# Fitting a nanobody to a PqqD family protein

How does a binder grip a surface that mixes oily side chains, polar groups and exposed backbone? Nonpolar patches favor close contact, while polar atoms that lose their water need new hydrogen-bond partners. This is the problem posed by our target, an HPr-rel-A system PqqD family protein from Alphaproteobacteria. All structures and binding changes here come from computer prediction, with none measured in a laboratory.

The target sequence: MSAPAQSVFSPTVDLSRLGSLAVSRNGFVFDPKSGQSFTVNATGLTTLELLQGGISAREIAMKLAEVYRVPLEIALGGVEGFLRQLARNLP

The starting nanobody: QVQLQESGGGLVQAGGSLRLSCAASGRTISNYDMGWFRQAPGKEREFVAAVLWSNGKTYNADSVKGRFTISRDNAKNTVSLQMNSLKPEDTAVYYCAAIDLGSVRPEPDIYWGQGTQVTVSS

A model of the two together, with the target as the first chain:
Amino acid sequence: MSAPAQSVFSPTVDLSRLGSLAVSRNGFVFDPKSGQSFTVNATGLTTLELLQGGISAREIAMKLAEVYRVPLEIALGGVEGFLRQLARNLP
Amino acid sequence: QVQLQESGGGLVQAGGSLRLSCAASGRTISNYDMGWFRQAPGKEREFVAAVLWSNGKTYNADSVKGRFTISRDNAKNTVSLQMNSLKPEDTAVYYCAAIDLGSVRPEPDIYWGQGTQVTVSS
């Protein structure tokens, strides 16, 4: 596969872990496997919920770009950065 | 906590130029995508221009393409918008924005400035 999409848009986060998280409407996240907790901002919560629903990172970025009326590149960078931060919080 | 303060707005004749400036404090802007938005009376806030933190690439709304230029100076913690060939349709309150979409921190998605009025008379 010569396209960069899989390596760029594929998260390092194990998607099966996403279903086990306890997530509040305020963006508080508890991971029962590690015992750790953290807080996500509003866009982070939206991204997390869409990931849990099986929506691809690229499609999430397209939705965010529309909602925030920003260039797609900004939204892609945001989702990609969020996935990296999430992976660091879910060892 | 990023605080943004715009300056440089004012009254200008059609065809003229203005340079807006945005001073950031509280945090360095080096890790934020920075942007300018505007809101005319009775309209929704709309995107004007942005510059990425990662590679410095810029984006403009079609309505201002070729006329407006965004730039950032991470050392001075400022972002600017050079506005040339101004039209009455450019009349709006202009807002500086620091954009952080998707964070594992309890931060706003976008930090907004207070806004600066630009009025273009014919």

Residues are numbered sequentially along each chain, without an antibody numbering scheme. At the start, the binder's CDR3 loop runs along the target's Thr39 and Asn41 and reaches the helix bearing Phe82 and Gln85. Its other loops and framework meet the target from Arg69 to Ile74. Each round alters the best design so far and is compared with it.

## Leu52Phe and Asp109Gln

How would Leu52Phe with Asp109Gln change the binder's engagement with the target? The pair is predicted to weaken it.

The binder's Leu52, in CDR2, rests against the target's Ile74, while Asp109, in CDR3, hydrogen-bonds to the target's Asn41, Thr43 and Tyr68. The variant cannot be placed reliably, so we cannot tell whether the bulkier ring or the longer, uncharged amide is responsible.

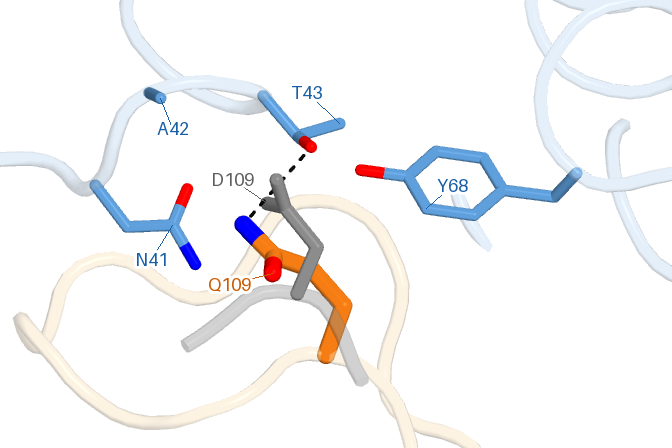
Asp109Gln near Asn41, Thr43 and Tyr68, with the old side chain gray, the new one orange and target residues blue. These views use one predicted model apiece and draw its polar contacts as dashes; some don't hold up in repeat predictions, and the text doesn't count them.

## Asp109Ala

Is Asp109Ala deleterious to binding? Yes, according to the prediction.

Alanine still touches the target's Tyr68, but a methyl group cannot replace the carboxylate's hydrogen bonds. The binder's Val104 also loses contact with the target's Phe38. In this setting, the aspartate seems to help anchor CDR3.

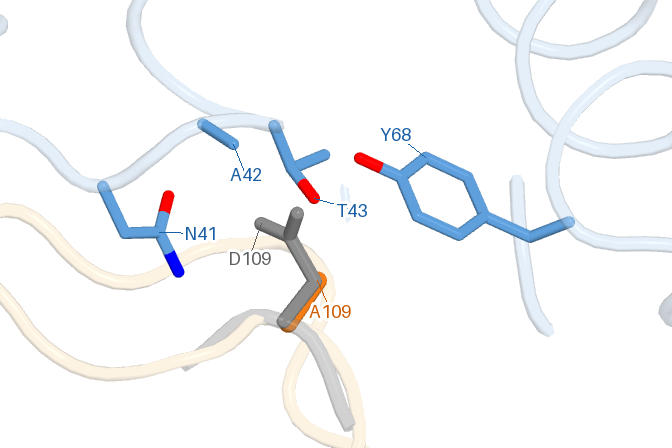
Asp109Ala beside the target's Asn41, Ala42, Thr43 and Tyr68.

## Asp33Ser and Ser103Arg

Does the variant with Asp33Ser and Ser103Arg bind less well than the starting design? Yes, its predicted binding is poorer.

Asp33, in CDR1, lies against the target's Ile74, and Ser103, in CDR3, bonds through its backbone to the target's Asn41. Arginine might crowd that close pairing, but with no trustworthy structure for the variant, neither substitution can be singled out.

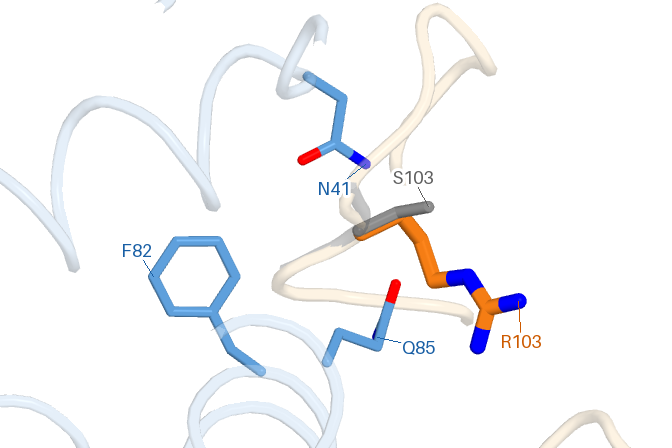
Ser103Arg with the target's Asn41, Phe82 and Gln85.

## Gly102Ala

In what direction, if any, would Gly102Ala move binding? Upward, in the model.

Glycine at this CDR3 position only grazes the target. Alanine meets the target's Val79 and Phe82, and its backbone hydrogen-bonds to Thr43. The methyl group probably fills a small nonpolar hollow and may also steady the loop. Ala102 is carried forward.

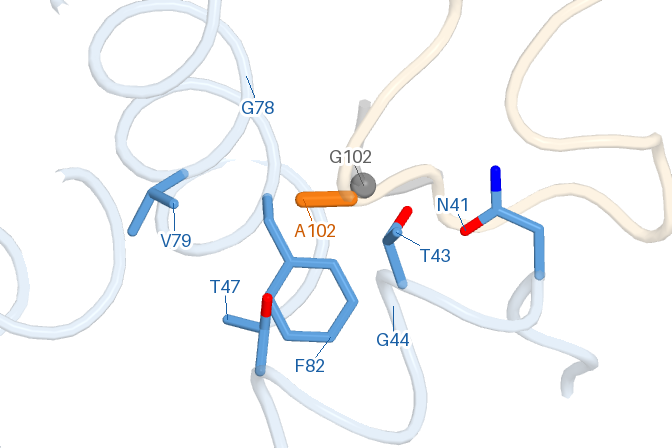
Gly102Ala among the target's Thr43, Gly78, Val79 and Phe82.

## Leu52Arg and Ala102Val

Does combining Leu52Arg with Ala102Val retain, exceed or fall short of the binding of the best design so far? It is expected to fall short.

Arg52 keeps leucine's contact with the target's Ile74. Val102 reaches further, to the target's Thr47 and Gly78, but loses the backbone bond to Thr43. Elsewhere, the binder's Lys57 gains a salt bridge to the target's Glu73, while Asp109 loses bonds to Asn41 and the Thr43 backbone. Valine may be too large, though a charge beside nonpolar Ile74 could also be costly.

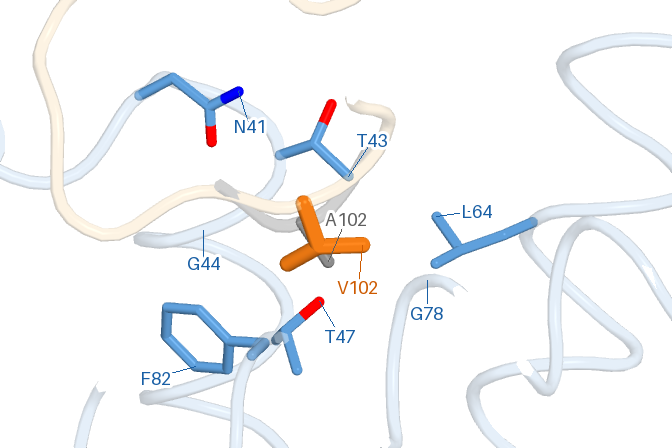
Ala102Val among the target's Thr43, Thr47, Gly78 and Phe82.

## Leu101Phe

How does Leu101Phe compare with the best design so far? It probably underperforms in binding, by this prediction.

Leu101, in CDR3, nestles against the target's Tyr68 and Ala75. Phenylalanine keeps Tyr68 but trades Ala75 for Val70 and Ile74, and the framework's Glu44 loses close contact with the target's Arg69. Both side chains are hydrophobic, so the likely difference is shape.

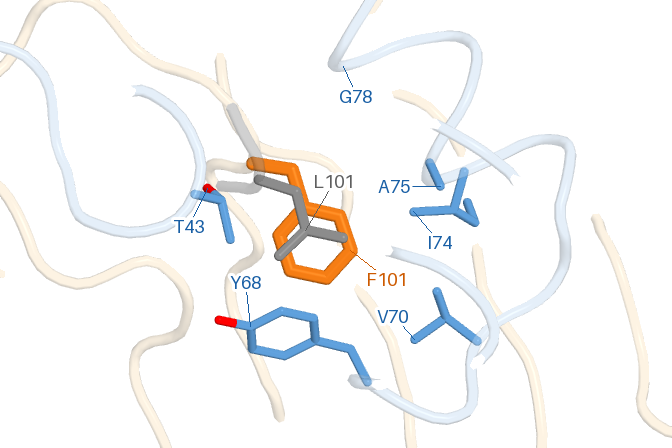
Leu101Phe with the target's Tyr68, Val70, Ile74 and Ala75.

## Leu101Gly

How would Leu101Gly change engagement? It is predicted to weaken it greatly.

Glycine removes the side chain that meets the target's Tyr68 and Ala75, and no dependable binding arrangement emerges. An empty space and a floppier loop are plausible causes. Together with phenylalanine, this suggests that the position needs nonpolar bulk of a particular shape.

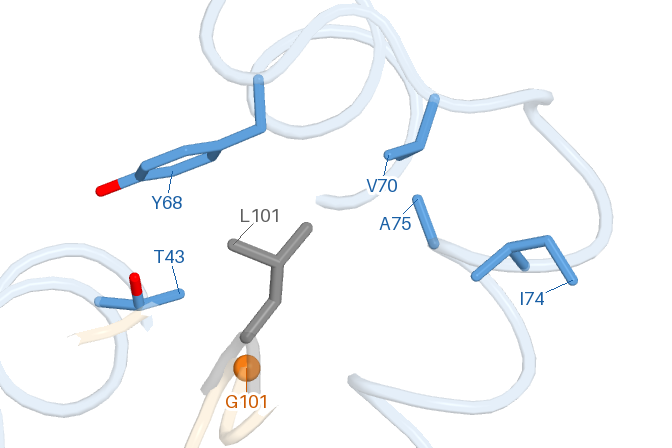
Leu101Gly near the target's Tyr68, Ile74 and Ala75.

## Arg105Gln and Ile110Thr

Is the combination of Arg105Gln and Ile110Thr deleterious? Yes, severely so in the prediction.

Both lie in CDR3. Gln105 preserves arginine's backbone pairing with the target's Thr39 and Asn41, and residue 110 only skims the target's Tyr68 before and after. The binder's Ala102 loses the target's Val79, and Pro106 loses Thr39, but these modest shifts do not explain so large a drop.

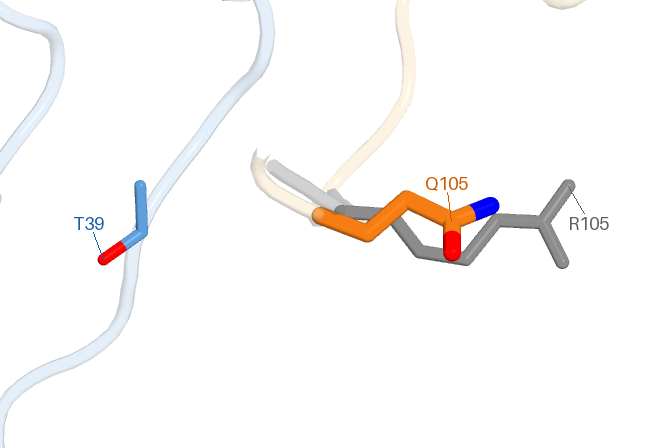
Arg105Gln beside the target's Thr39.

## Asp33Tyr and Asp109Ala

Does the variant with Asp33Tyr and Asp109Ala bind less well than the best design so far? No, it is predicted to bind better.

Tyr33 offers the target's Ile74 an aromatic ring in place of a carboxylate, and the binder's Phe47 and Tyr59 join that contact as Leu52 leaves it. Ala109 gives up aspartate's hydrogen bonds but still touches Tyr68. The backbone bonds rearrange too: Leu101 gains one to the target's Asn41, while Asp100 and Ala102 lose theirs.

Asp109Ala alone was unfavorable earlier, which makes tyrosine a tempting explanation. However, that round lacked Ala102, and tyrosine is not tested alone, so the gain belongs to the pair. Both are carried forward.

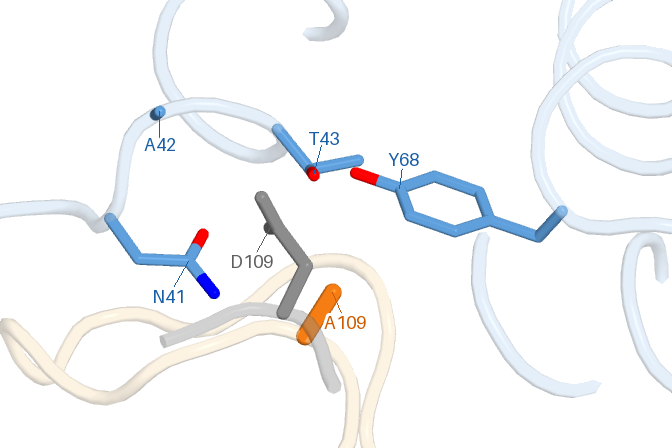
Asp109Ala with the target's Asn41, Ala42, Thr43 and Tyr68.

## Pro106Leu

Which way, if any, would Pro106Leu move binding? The computed direction is downward.

Pro106, in CDR3, makes only glancing contact with the target's Thr39 and Asn41. Leucine sits more firmly against Thr39, but the neighboring Arg105 loses its backbone bond to that residue. Proline's rigid ring may hold the loop in shape for this pairing.

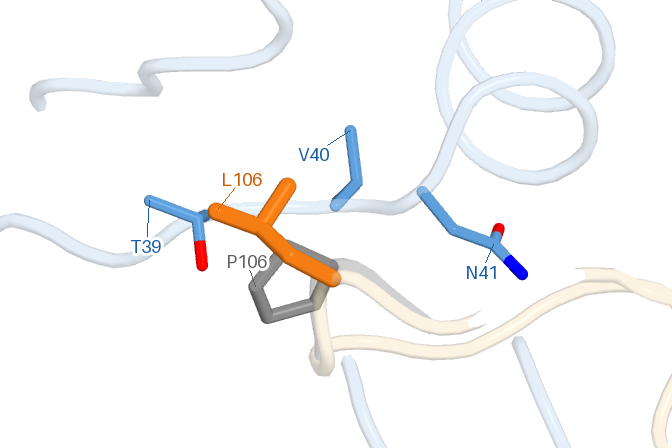
Pro106Leu alongside the target's Thr39, Val40 and Asn41.

## Asp100Gly

Does Asp100Gly retain, exceed or fall short of the binding of the best design so far? The model has it exceeding that level.

Neither residue does much directly at this CDR3 position: aspartate brushes the target's Gln85, and glycine brushes Gly78. The gains come elsewhere, as the binder's Tyr33 reaches the target's Gly77 and Val104 reaches Leu86. Removing a poorly partnered charge, or freeing the backbone, may let the binder settle closer. Gly100 is carried forward.

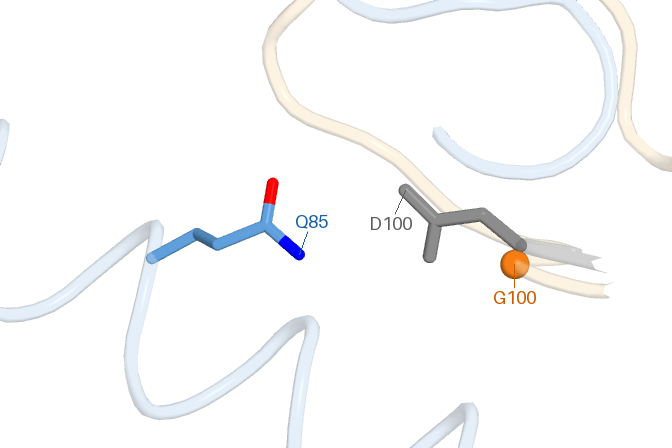
Asp100Gly near the target's Gln85.

## Ala102His

How does Ala102His measure up to the best design so far? Its modelled binding is probably weaker.

Alanine now touches the target's Thr43 and Phe82. Histidine extends to Val79 and hydrogen-bonds to Thr47 and the Gly78 backbone. Yet the binder's Tyr33 loses Gly77, and Val104 loses Phe82 and Leu86. The ring seems to wedge its neighbors away, consistent with a hollow sized for alanine.

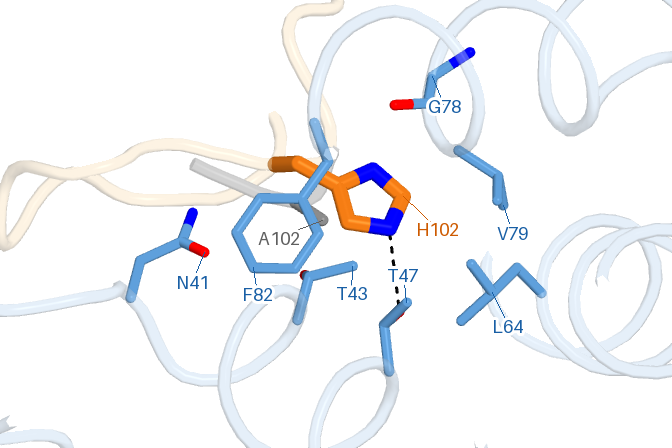
Ala102His among the target's Thr43, Thr47, Gly78, Val79 and Phe82.

## Val104Thr

How would Val104Thr change engagement? Predicted engagement stays about the same.

Threonine has nearly valine's shape, and at this CDR3 position it preserves the contacts with the target's Phe38, Phe82, Gln85 and Leu86. It adds hydrogen bonds to Gln85 and Asn89, which may just repay the cost of taking its hydroxyl out of water. Valine stays.

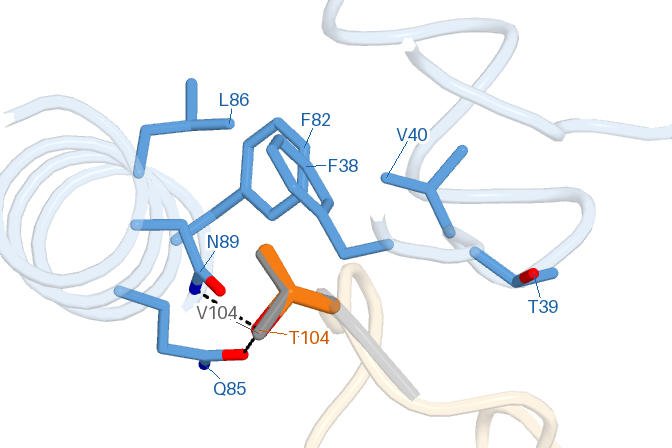
Val104Thr with the target's Phe38, Phe82, Gln85, Leu86 and Asn89.

## Ile110Leu

Is Ile110Leu deleterious? No, it is computed to be roughly neutral.

The binder's Ile110 now lies against the target's Tyr68, and leucine does likewise. This contact apparently tolerates either branching pattern in a nonpolar side chain of the same size. Isoleucine stays.

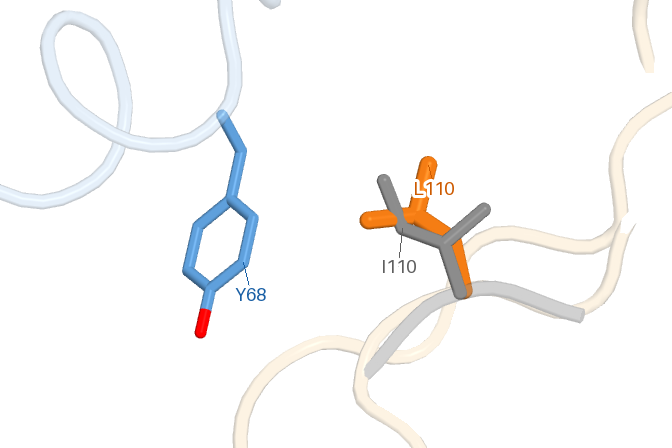
Ile110Leu beside the target's Tyr68.

## Ser103Asn and Val104Tyr

Does the variant with Ser103Asn and Val104Tyr bind less well than the best design so far? Yes, weaker binding is predicted.

Asn103 keeps serine's backbone bonds to the target's Asn41. Tyr104 gains a hydrogen bond to Asn89 but loses the Phe82 contact and the backbone bond to Gln85, while the binder's Arg105 loses its pairing with Asn41. The ring may be too large where valine and threonine fit, although asparagine could contribute.

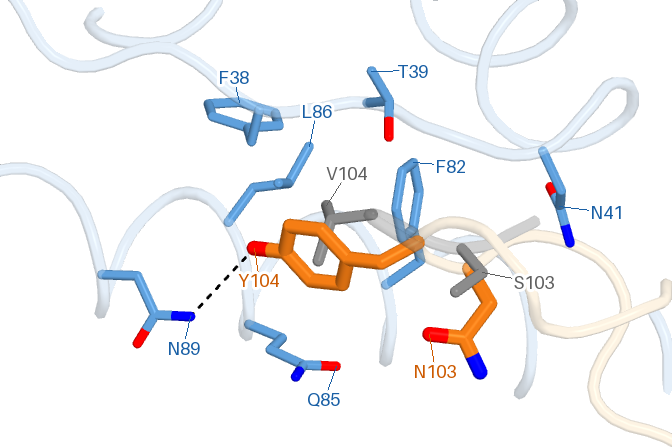
Ser103Asn and Val104Tyr near the target's Phe38, Asn41, Phe82, Gln85 and Asn89.

## Gly100Lys and Leu101Arg

In what direction, if any, would Gly100Lys with Leu101Arg move binding? Sharply downward, the prediction says.

Gly100 lies near the target's Gly78, and Leu101 supplies nonpolar contact with Tyr68 and Ala75. The variant yields no credible complex. Long, charged side chains probably suit these close quarters poorly, but their separate effects are unknown.

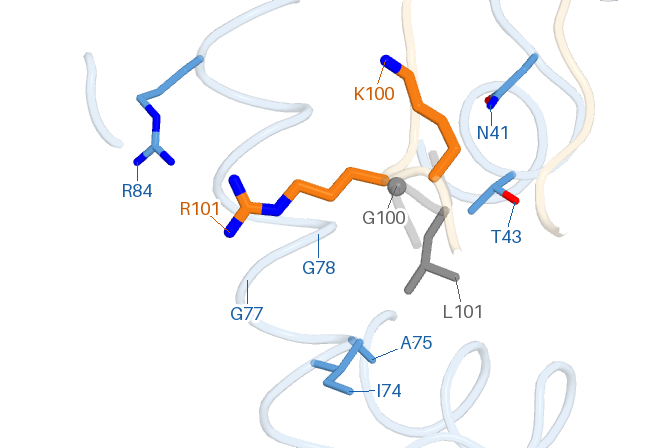
Gly100Lys and Leu101Arg near the target's Asn41, Ile74, Ala75 and Gly78.

## What this target wants

The best design overall carries Asp33Tyr, Asp100Gly, Gly102Ala and Asp109Ala. Its predicted binding is far better than the starting nanobody's, and its interface is modelled with confidence.

Its sequence: QVQLQESGGGLVQAGGSLRLSCAASGRTISNYYMGWFRQAPGKEREFVAAVLWSNGKTYNADSVKGRFTISRDNAKNTVSLQMNSLKPEDTAVYYCAAIGLASVRPEPAIYWGQGTQVTVSS

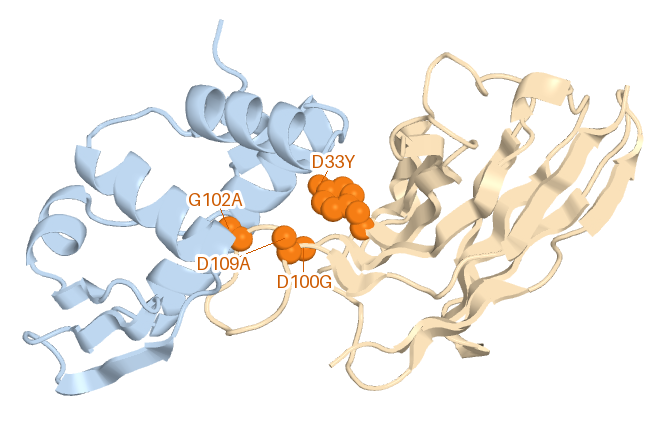
The final complex, with the target pale blue, the binder pale orange and side chains that differ from the start as orange spheres.

The predictions favor a closely fitted CDR3. They prefer leucine at 101 against the target's Tyr68 and Ala75, alanine at 102 against Thr43 and Phe82, and valine or threonine at 104 among Phe38, Phe82 and Leu86. The backbones of Ser103 and Arg105 pair with the target's Thr39 to Asn41 stretch, apparently helped by Pro106. Glycine is preferred to aspartate at 100, and isoleucine or leucine serves at 110.

Outside CDR3, the favored design surrounds the target's Ile74 with the aromatic Tyr33, Phe47 and Tyr59, while Phe37 meets Val70 and Glu44 forms a salt bridge with Arg69. Alanine at 109 is favored only in the company of Tyr33 and Ala102.

The predictions discourage removing or enlarging Leu101, adding bulk at 102 and disturbing the backbone pairing. Evidence from paired substitutions also warns, less directly, against long charged residues at 100, 101 and 103, a large ring at 104, and Gln105 with Thr110. On this surface, extra contacts appear worthwhile only when the rest of the interface stays seated.